# Designing a minibinder against a DUF6950 protein

A leucine sitting between two arginines near the end of a helix is the landmark of this site on a DUF6950 domain-containing protein from Rhodobacterales. The surrounding surface mixes hydrophobic helical residues with more arginines.

Target sequence: MGGLMQDRGALLLAYLRGVRLRWSGFRPGRMDCANFAGGWHRLLTGQDVRARLGVRYSSLAEGKRVLRDKGYADLAALAASVMPEVQPADAALGDIAALRETGELALGIIGGPQIHVLTLQGLSVVSRCKAERVFRP

Starting binder, 71 residues: PYKLLAKFEDDPALLEVILIFYDDDLDEPDPEPHRRLFEMLNEERGMSREEFEEFRKELTEVVRARRAARQ

Structure prediction before any mutation:
């Protein structure tokens, strides 16, 4: 219990391993960038952010509608509602980053000089310089 | 006590990750992650198929206890 809350590096390695083990294709609502960040948040805090949305979704378009219906403009707004925001310059290992890859906002996890992101092809990395907003779970 | 879960005392972070993902998939199982989990545990820890089925029962009990505690 206490050890899981104190060693973010070991937790992140275990989490990424579990994501790779669980990967069976990109699946909106179950295995997408929001659930990737949400699972990490849950591991660190014990809180399931999906309870705030109240419904599940099975397509990216449906996911966007669910966010909008609950008053969230995007995933960064949802993240801000459950986590303190920090400056990108102050980002640390395990922080959740909001970034844009193809014009769409996504969430990833800071892992050092890189952000871990779950893409259509699986886990990938981008430069931490791509973080537009950063939240601390 | 949970005999199979207790074997993860050396890697509690991995066990917690397994529990979180098992909770996510309990109501709508996906056979491929389930198969990969068995293959990993068999290869890395020598877990037999019989032990794995007991491990799954223990995971289910923990997940259900955690869900009940939130009520």
């Amino acid at each position: 219990m206490g050890g899981l809350m104190q060693d973010r590096g070991a937790l992140l390695l275990a989490y990424l391993r579990g994501v790779r083990l669980r990967w069976s294709g990109f699946r909106p609502g179950r295995m997408d960038c929001a659930n990737f960040a949400g699972g990490w948040h849950r591991l660190l805090t014990g809180q399931d952010v999906r309870a705030r949305l109240g419904v599940r979704y099975s397509s990216l378009a449906e996911g966007k509608r669910v966010l909008r219906d609950k008053g969230y403009a995007d995933l960064a707004a949802l993240a801000a509602s459950v986590m303190p925001e920090v400056q990108p310059a102050d980002a640390a290992l395990g922080d959740i980053a909001a970034l844009r890859e193809t014009g769409e906002l996504a969430l990833g996890i800071i892992g050092g000089p890189q952000i871990h992101v779950l893409t259509l092809q699986g886990l990938s990395v981008v430069s931490r310089c791509k973080a537009e907003r950063v939240f601390r779970p | 006590p949970y005999k199979l879960l207790a074997k993860f005392e050396d890697d509690p972070a991995l066990l917690e990750v397994i529990l979180i993902f098992y909770d996510d998939d309990l109501d709508e199982p996906d056979p491929e992650p389930h198969r990969r989990l068995f293959e990993m545990l068999n290869e890395e820890r020598g877990m037999s198929r019989e032990e794995f089925e007991e491990f799954r029962k223990e995971l289910t009990e923990v997940v259900r206890a955690r869900r009940a505690a939130r009520q």

At the start, binder helix 2 lies against target A14, Y15 and L43, helix 3 covers the landmark L21, and acidic side chains pair with the target's arginines. All structures and outcomes here are model predictions, with no experimental test behind them. Each candidate is made from, and compared with, the best design so far, called the reference.

## P to Y at position 33

This substitution is predicted to improve binding. In helix 3, proline touches only target R22, while tyrosine reaches both L21 and R22. The wider coverage plausibly outweighs salt bridges lost elsewhere, to target R27 and R30. The candidate becomes the reference.

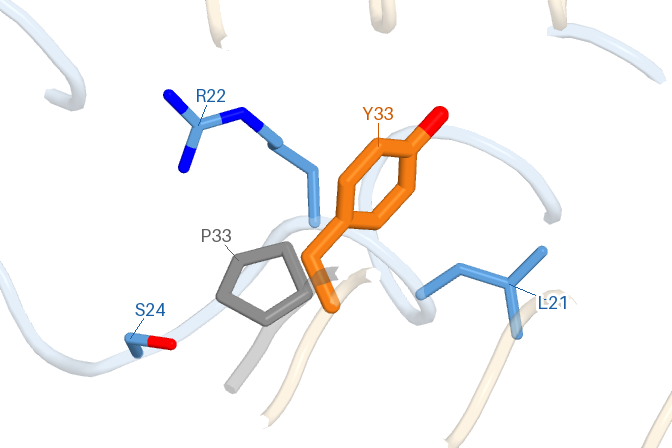
P to Y at position 33 beside target L21, R22 and S24, with the old side chain gray, the new one orange and target residues blue. In every panel, a dashed line is a polar contact in that particular model; the text follows the consensus of the predictions, so the two can differ.

## R to Y at position 36

The calculation strongly disfavors tyrosine here. Binder R36, in helix 3, rests on target L21 and hydrogen-bonds to the backbone of L21 and W23. Tyrosine keeps the packing but loses those bonds, which probably explains the penalty.

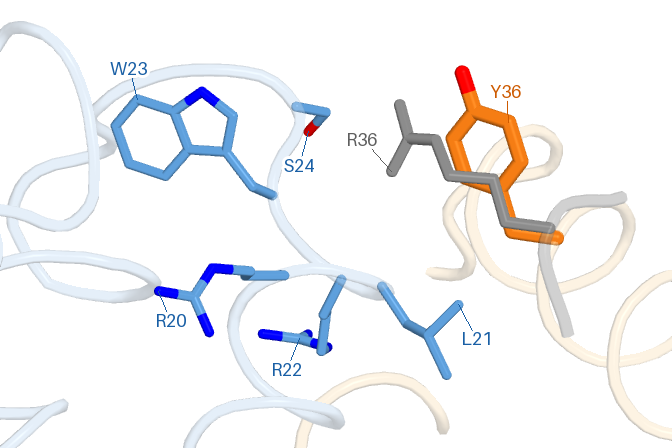
R to Y at position 36, near target L21, R22 and W23.

## I to Q at position 20, H to K at position 34

With both substitutions, the design is more likely to bind, by the model. In helix 2, isoleucine simply leans on target R42. Glutamine lies against R42 and L43, and its amide hydrogen-bonds to the backbone of target G39 and L43. Position 34 has no lasting contact either way, so glutamine is the likelier contributor, though this pair cannot establish that. Both carry forward.

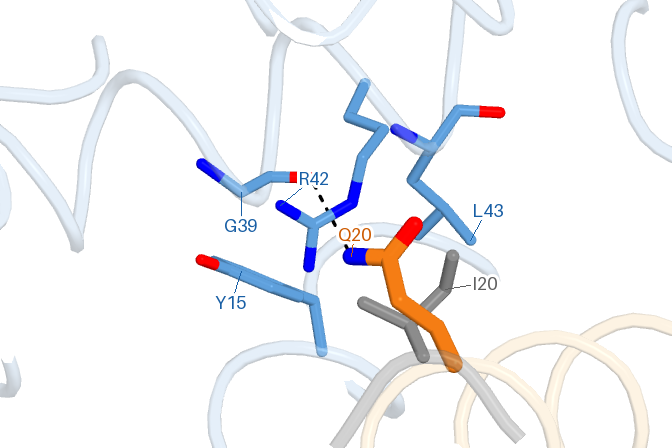
I to Q at position 20, near target G39, R42 and L43.

## Y to F at position 33, R to L at position 36

This pair is predicted to be very harmful. Phenylalanine covers target L21 and R22 as tyrosine does, but leucine's side chain cannot make arginine's hydrogen bonds. Binder D25 and E28 also let go of target R22. Position 36 is again the suspect, although the missing tyrosine hydroxyl could contribute.

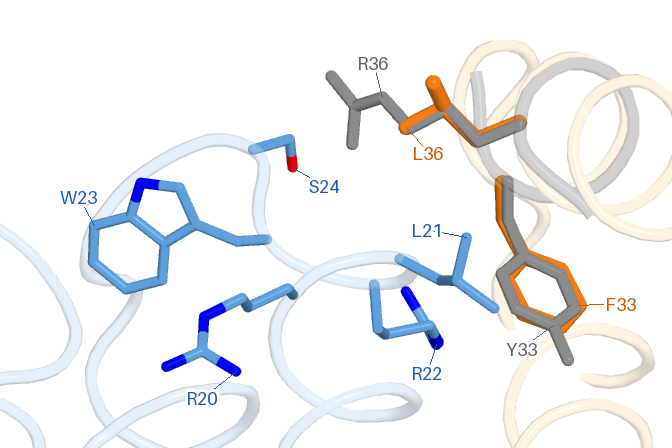
Y to F at position 33 and R to L at position 36, near target L21, R22 and W23.

## Q to I at position 20

Restoring isoleucine is predicted to impair binding. It still touches target R42 and L43, and the salt bridges of binder D23 and D24 to target R42 and R50 return, but the backbone hydrogen bonds disappear. Because binder K34 stays, this comparison isolates a benefit from glutamine.

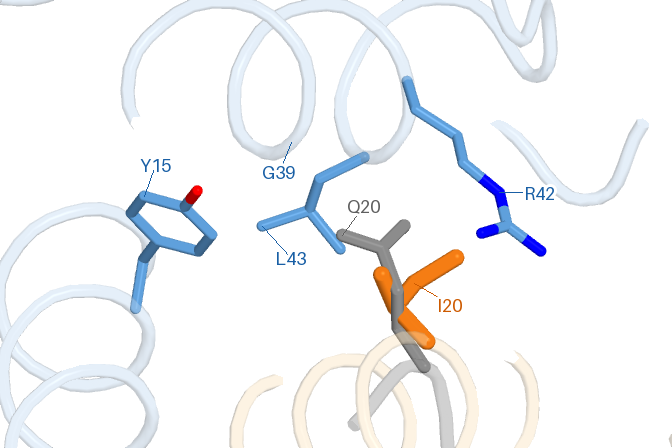
Q to I at position 20, near target G39, R42 and L43.

## S to T at position 48

Threonine is predicted to be harmless, with no real gain. Neither side chain at this loop position engages the target steadily, and the reference keeps serine.

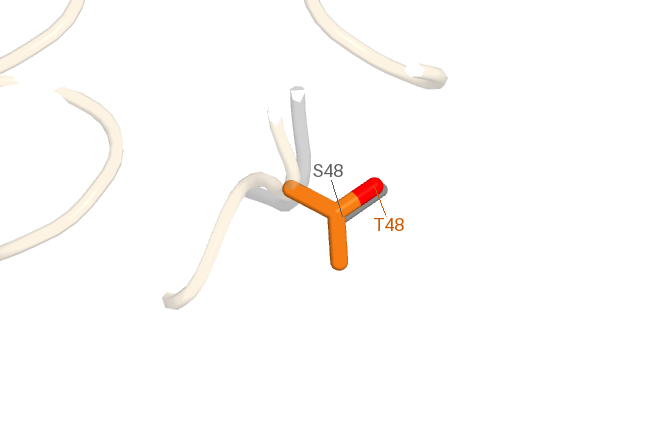
S to T at position 48, with no target residue close enough to draw.

## L to P at position 14, Y to A at position 22, D to M at position 25

The calculation favors these helix 2 substitutions together. Proline settles on target A14, which leucine only grazes. Binder position 22 has no steady contact before or after. Methionine gives up aspartate's salt bridge to target R22, but binder D24 takes over that pairing, and binder A13 gains contact with target A10. The credit cannot be divided, and all three enter the reference.

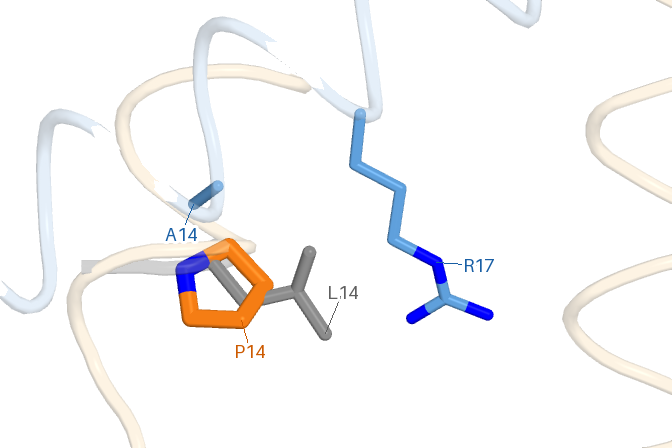
L to P at position 14, near target A14 and R17.

## K to R at position 34, R to N at position 36

By the model, this candidate is about as likely to bind as the reference, which stays. Position 34 remains unengaged. Asparagine loses the bond to target W23 but still touches L21 and hydrogen-bonds to its backbone. Set beside tyrosine and leucine, this suggests that bonding to that backbone matters more than a positive charge at position 36.

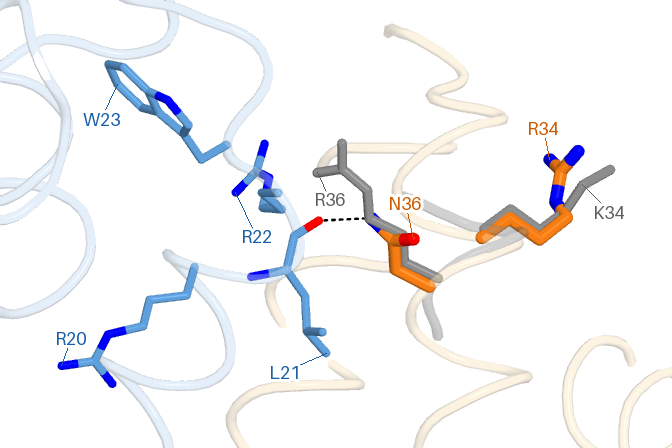
K to R at position 34 and R to N at position 36, near target L21, R22 and W23.

## R to L at position 70

Predicted binding hardly changes. This helix 4 position makes no persistent target contact with either residue, and the substitution is not kept.

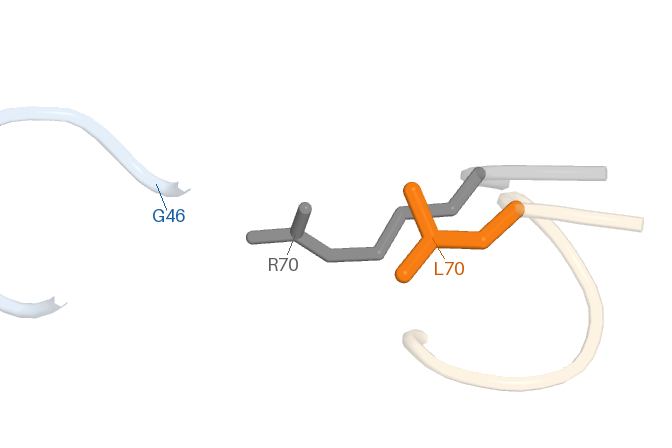
R to L at position 70, near target G46.

## Q to A at position 20

Alanine makes the design much less likely to bind, by the model. Its methyl group only brushes target R42 and L43 and offers no hydrogen bond. Isoleucine at least preserves packing and costs less in its own comparison, so glutamine seems to supply both useful bulk and a polar tip.

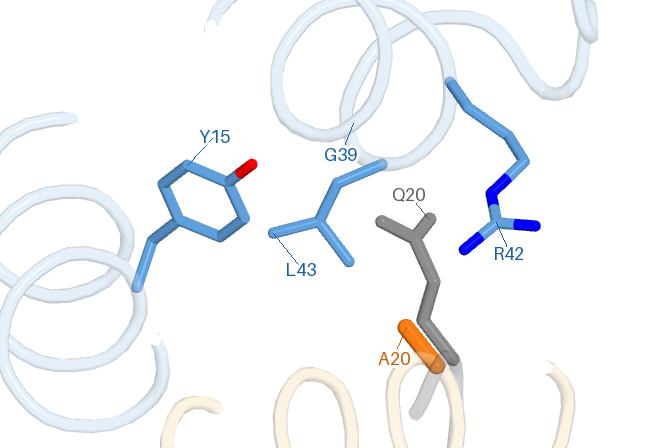
Q to A at position 20, near target G39, R42 and L43.

## A to R at position 13, Q to D at position 20

Together these are predicted to impair binding severely. Each gains a salt bridge, arginine with target D7 and aspartate with target R42. However, aspartate is shorter than glutamine and lacks its amide donor, and the bonds to the target backbone vanish. New charge pairs apparently cannot compensate, though arginine may carry its own cost.

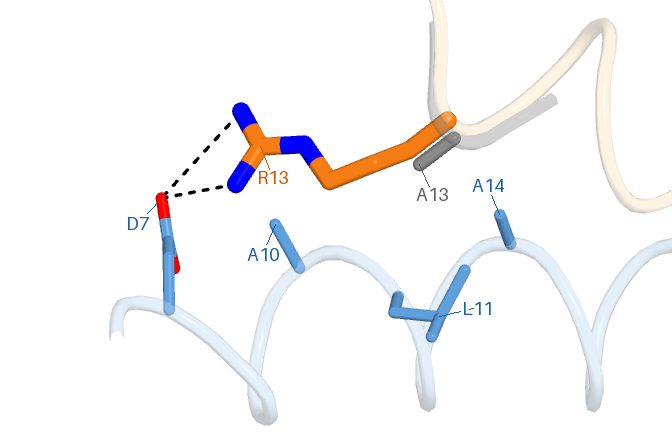
A to R at position 13, near target D7, A10 and L11.

## E to D at position 28, R to M at position 70

The calculation is largely indifferent to this pair, so neither is kept. In the binder loop, glutamate pairs with target R30 and R56, whereas aspartate pairs with R22 and R27. Binder D24 meanwhile loses target R22, and position 70 remains unengaged. With so many arginines nearby, the loop acid seems able to trade partners.

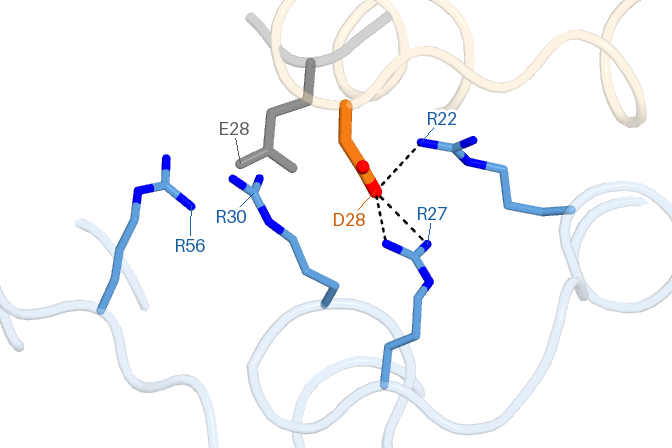
E to D at position 28, among target R22, R27, R30 and R56.

## A to F at position 13, V to F at position 17, L to G at position 37

This combination is heavily disfavored by the calculation. The model cannot place the binder reliably, so there are no new contacts to interpret. In the reference, binder A13 and V17 fit against target A10, L11, A14 and Y15, where large rings might crowd the helix. Glycine removes a side chain that touches target L21 and may also destabilize helix 3.

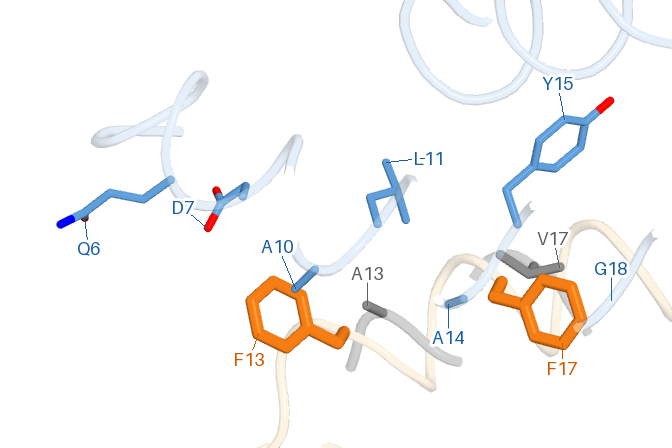
A to F at position 13 and V to F at position 17, laid onto the reference pose near target A10, L11, A14 and Y15.

## L to F at position 4, I to L at position 18, F to M at position 21

The trio is predicted to be harmful. Methionine retains phenylalanine's contacts with target Y15, G18 and R22, and binder positions 4 and 18 have no steady target partner. Binder P14 slips off target A14, but that also happens in a neutral candidate, so the contacts leave this result unexplained.

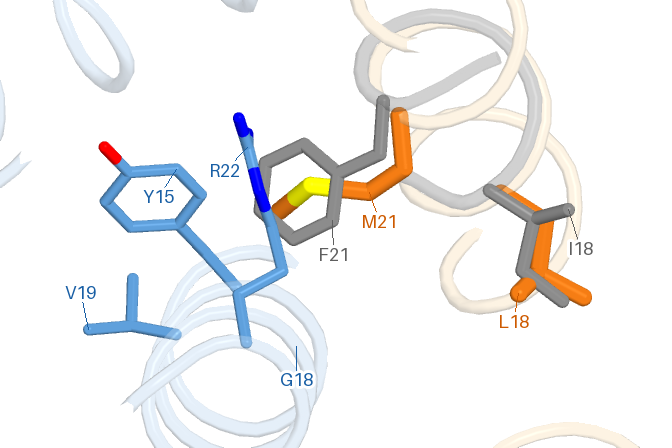
I to L at position 18 and F to M at position 21, with target Y15, G18 and R22.

## Q to Y at position 20, F to Y at position 21, E to D at position 28

Binding becomes far less likely, by the model. Binder Y20 touches target Y15, G39, R42 and L43 but makes none of glutamine's hydrogen bonds. Binder Y21 loses target Y15 and G18, perhaps because its hydroxyl fits poorly, and binder D28 pairs only with target R30. Either tyrosine could be responsible, but no substitution is isolated.

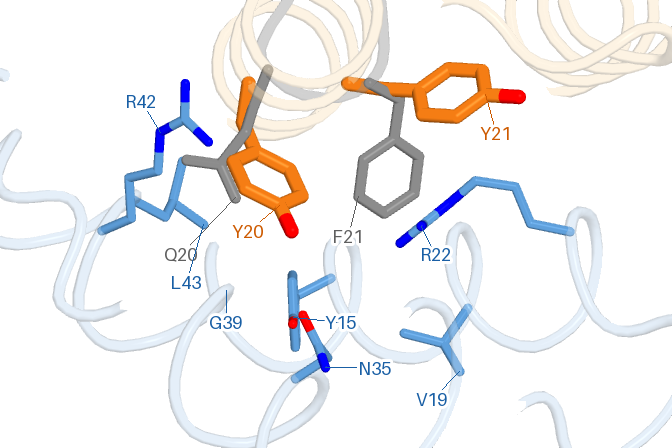
Q to Y at position 20 and F to Y at position 21, near target Y15, R22, G39, R42 and L43.

## A to L at position 13, L to H at position 37

These two are predicted to do great harm, and the binding orientation becomes uncertain. Leucine may be too large beside target A10 and L11, or histidine too polar against target L21. Without a dependable structure, both explanations are guesses.

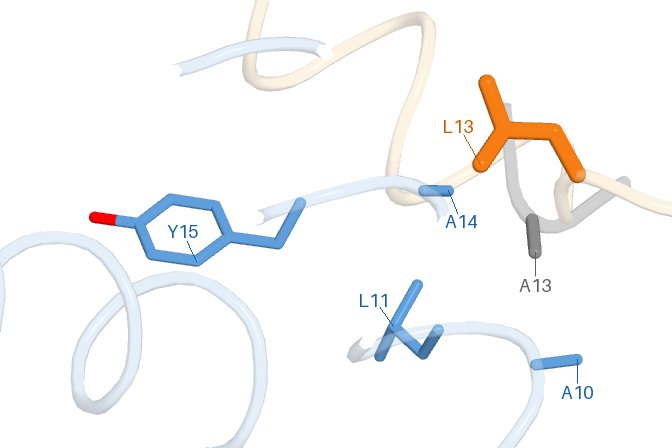
A to L at position 13, laid onto the reference pose near target A10, L11 and A14.

## F to M at position 21

On its own, methionine is predicted to be harmless, and the reference stands. It covers target Y15, G18 and R22 as phenylalanine does, so a ring appears unnecessary. The earlier trio's penalty therefore probably involves binder position 4 or 18, alone or in combination with the other substitutions.

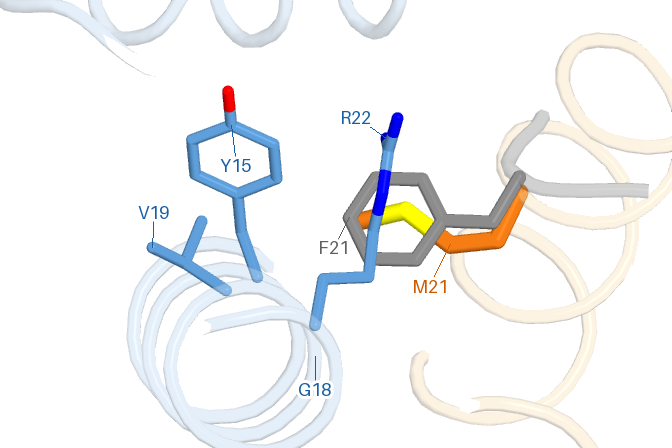
F to M at position 21, near target Y15, G18 and R22.

## What this target wants from a binder

The best design is the reference formed by the substitutions at positions 14, 22 and 25. It differs from the start by P14, Q20, A22, M25, Y33 and K34. By the model, it is far more likely to bind than the starting design, and its interface is confidently predicted.

Final sequence: PYKLLAKFEDDPAPLEVILQFADDMLDEPDPEYKRRLFEMLNEERGMSREEFEEFRKELTEVVRARRAARQ

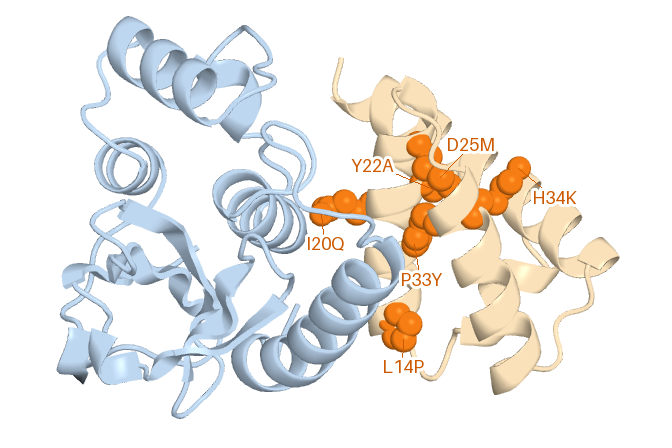
The final complex, with the target pale blue, the binder pale orange and side chains that differ from the start as orange spheres.

The predictions favor hydrogen bonds to the target backbone from both interface helices. Binder Q20 reaches target G39 and L43, while binder R36 reaches target L21 and W23, with asparagine an apparently workable alternative at 36.

Around those anchors, they favor hydrophobic packing: binder Y33 and L37 on target L21, phenylalanine or methionine at binder position 21 over target Y15 and G18, and compact binder residues A13, P14 and V17 along the same target helix. Binder D24, E28 and E44 complement the surrounding arginines, with some freedom in how the first two pair.

The clearest things to avoid are side chains at positions 20 and 36 that give up the backbone bonds. Enlarging binder A13 and replacing L37 also look risky, though both are tried only alongside other substitutions.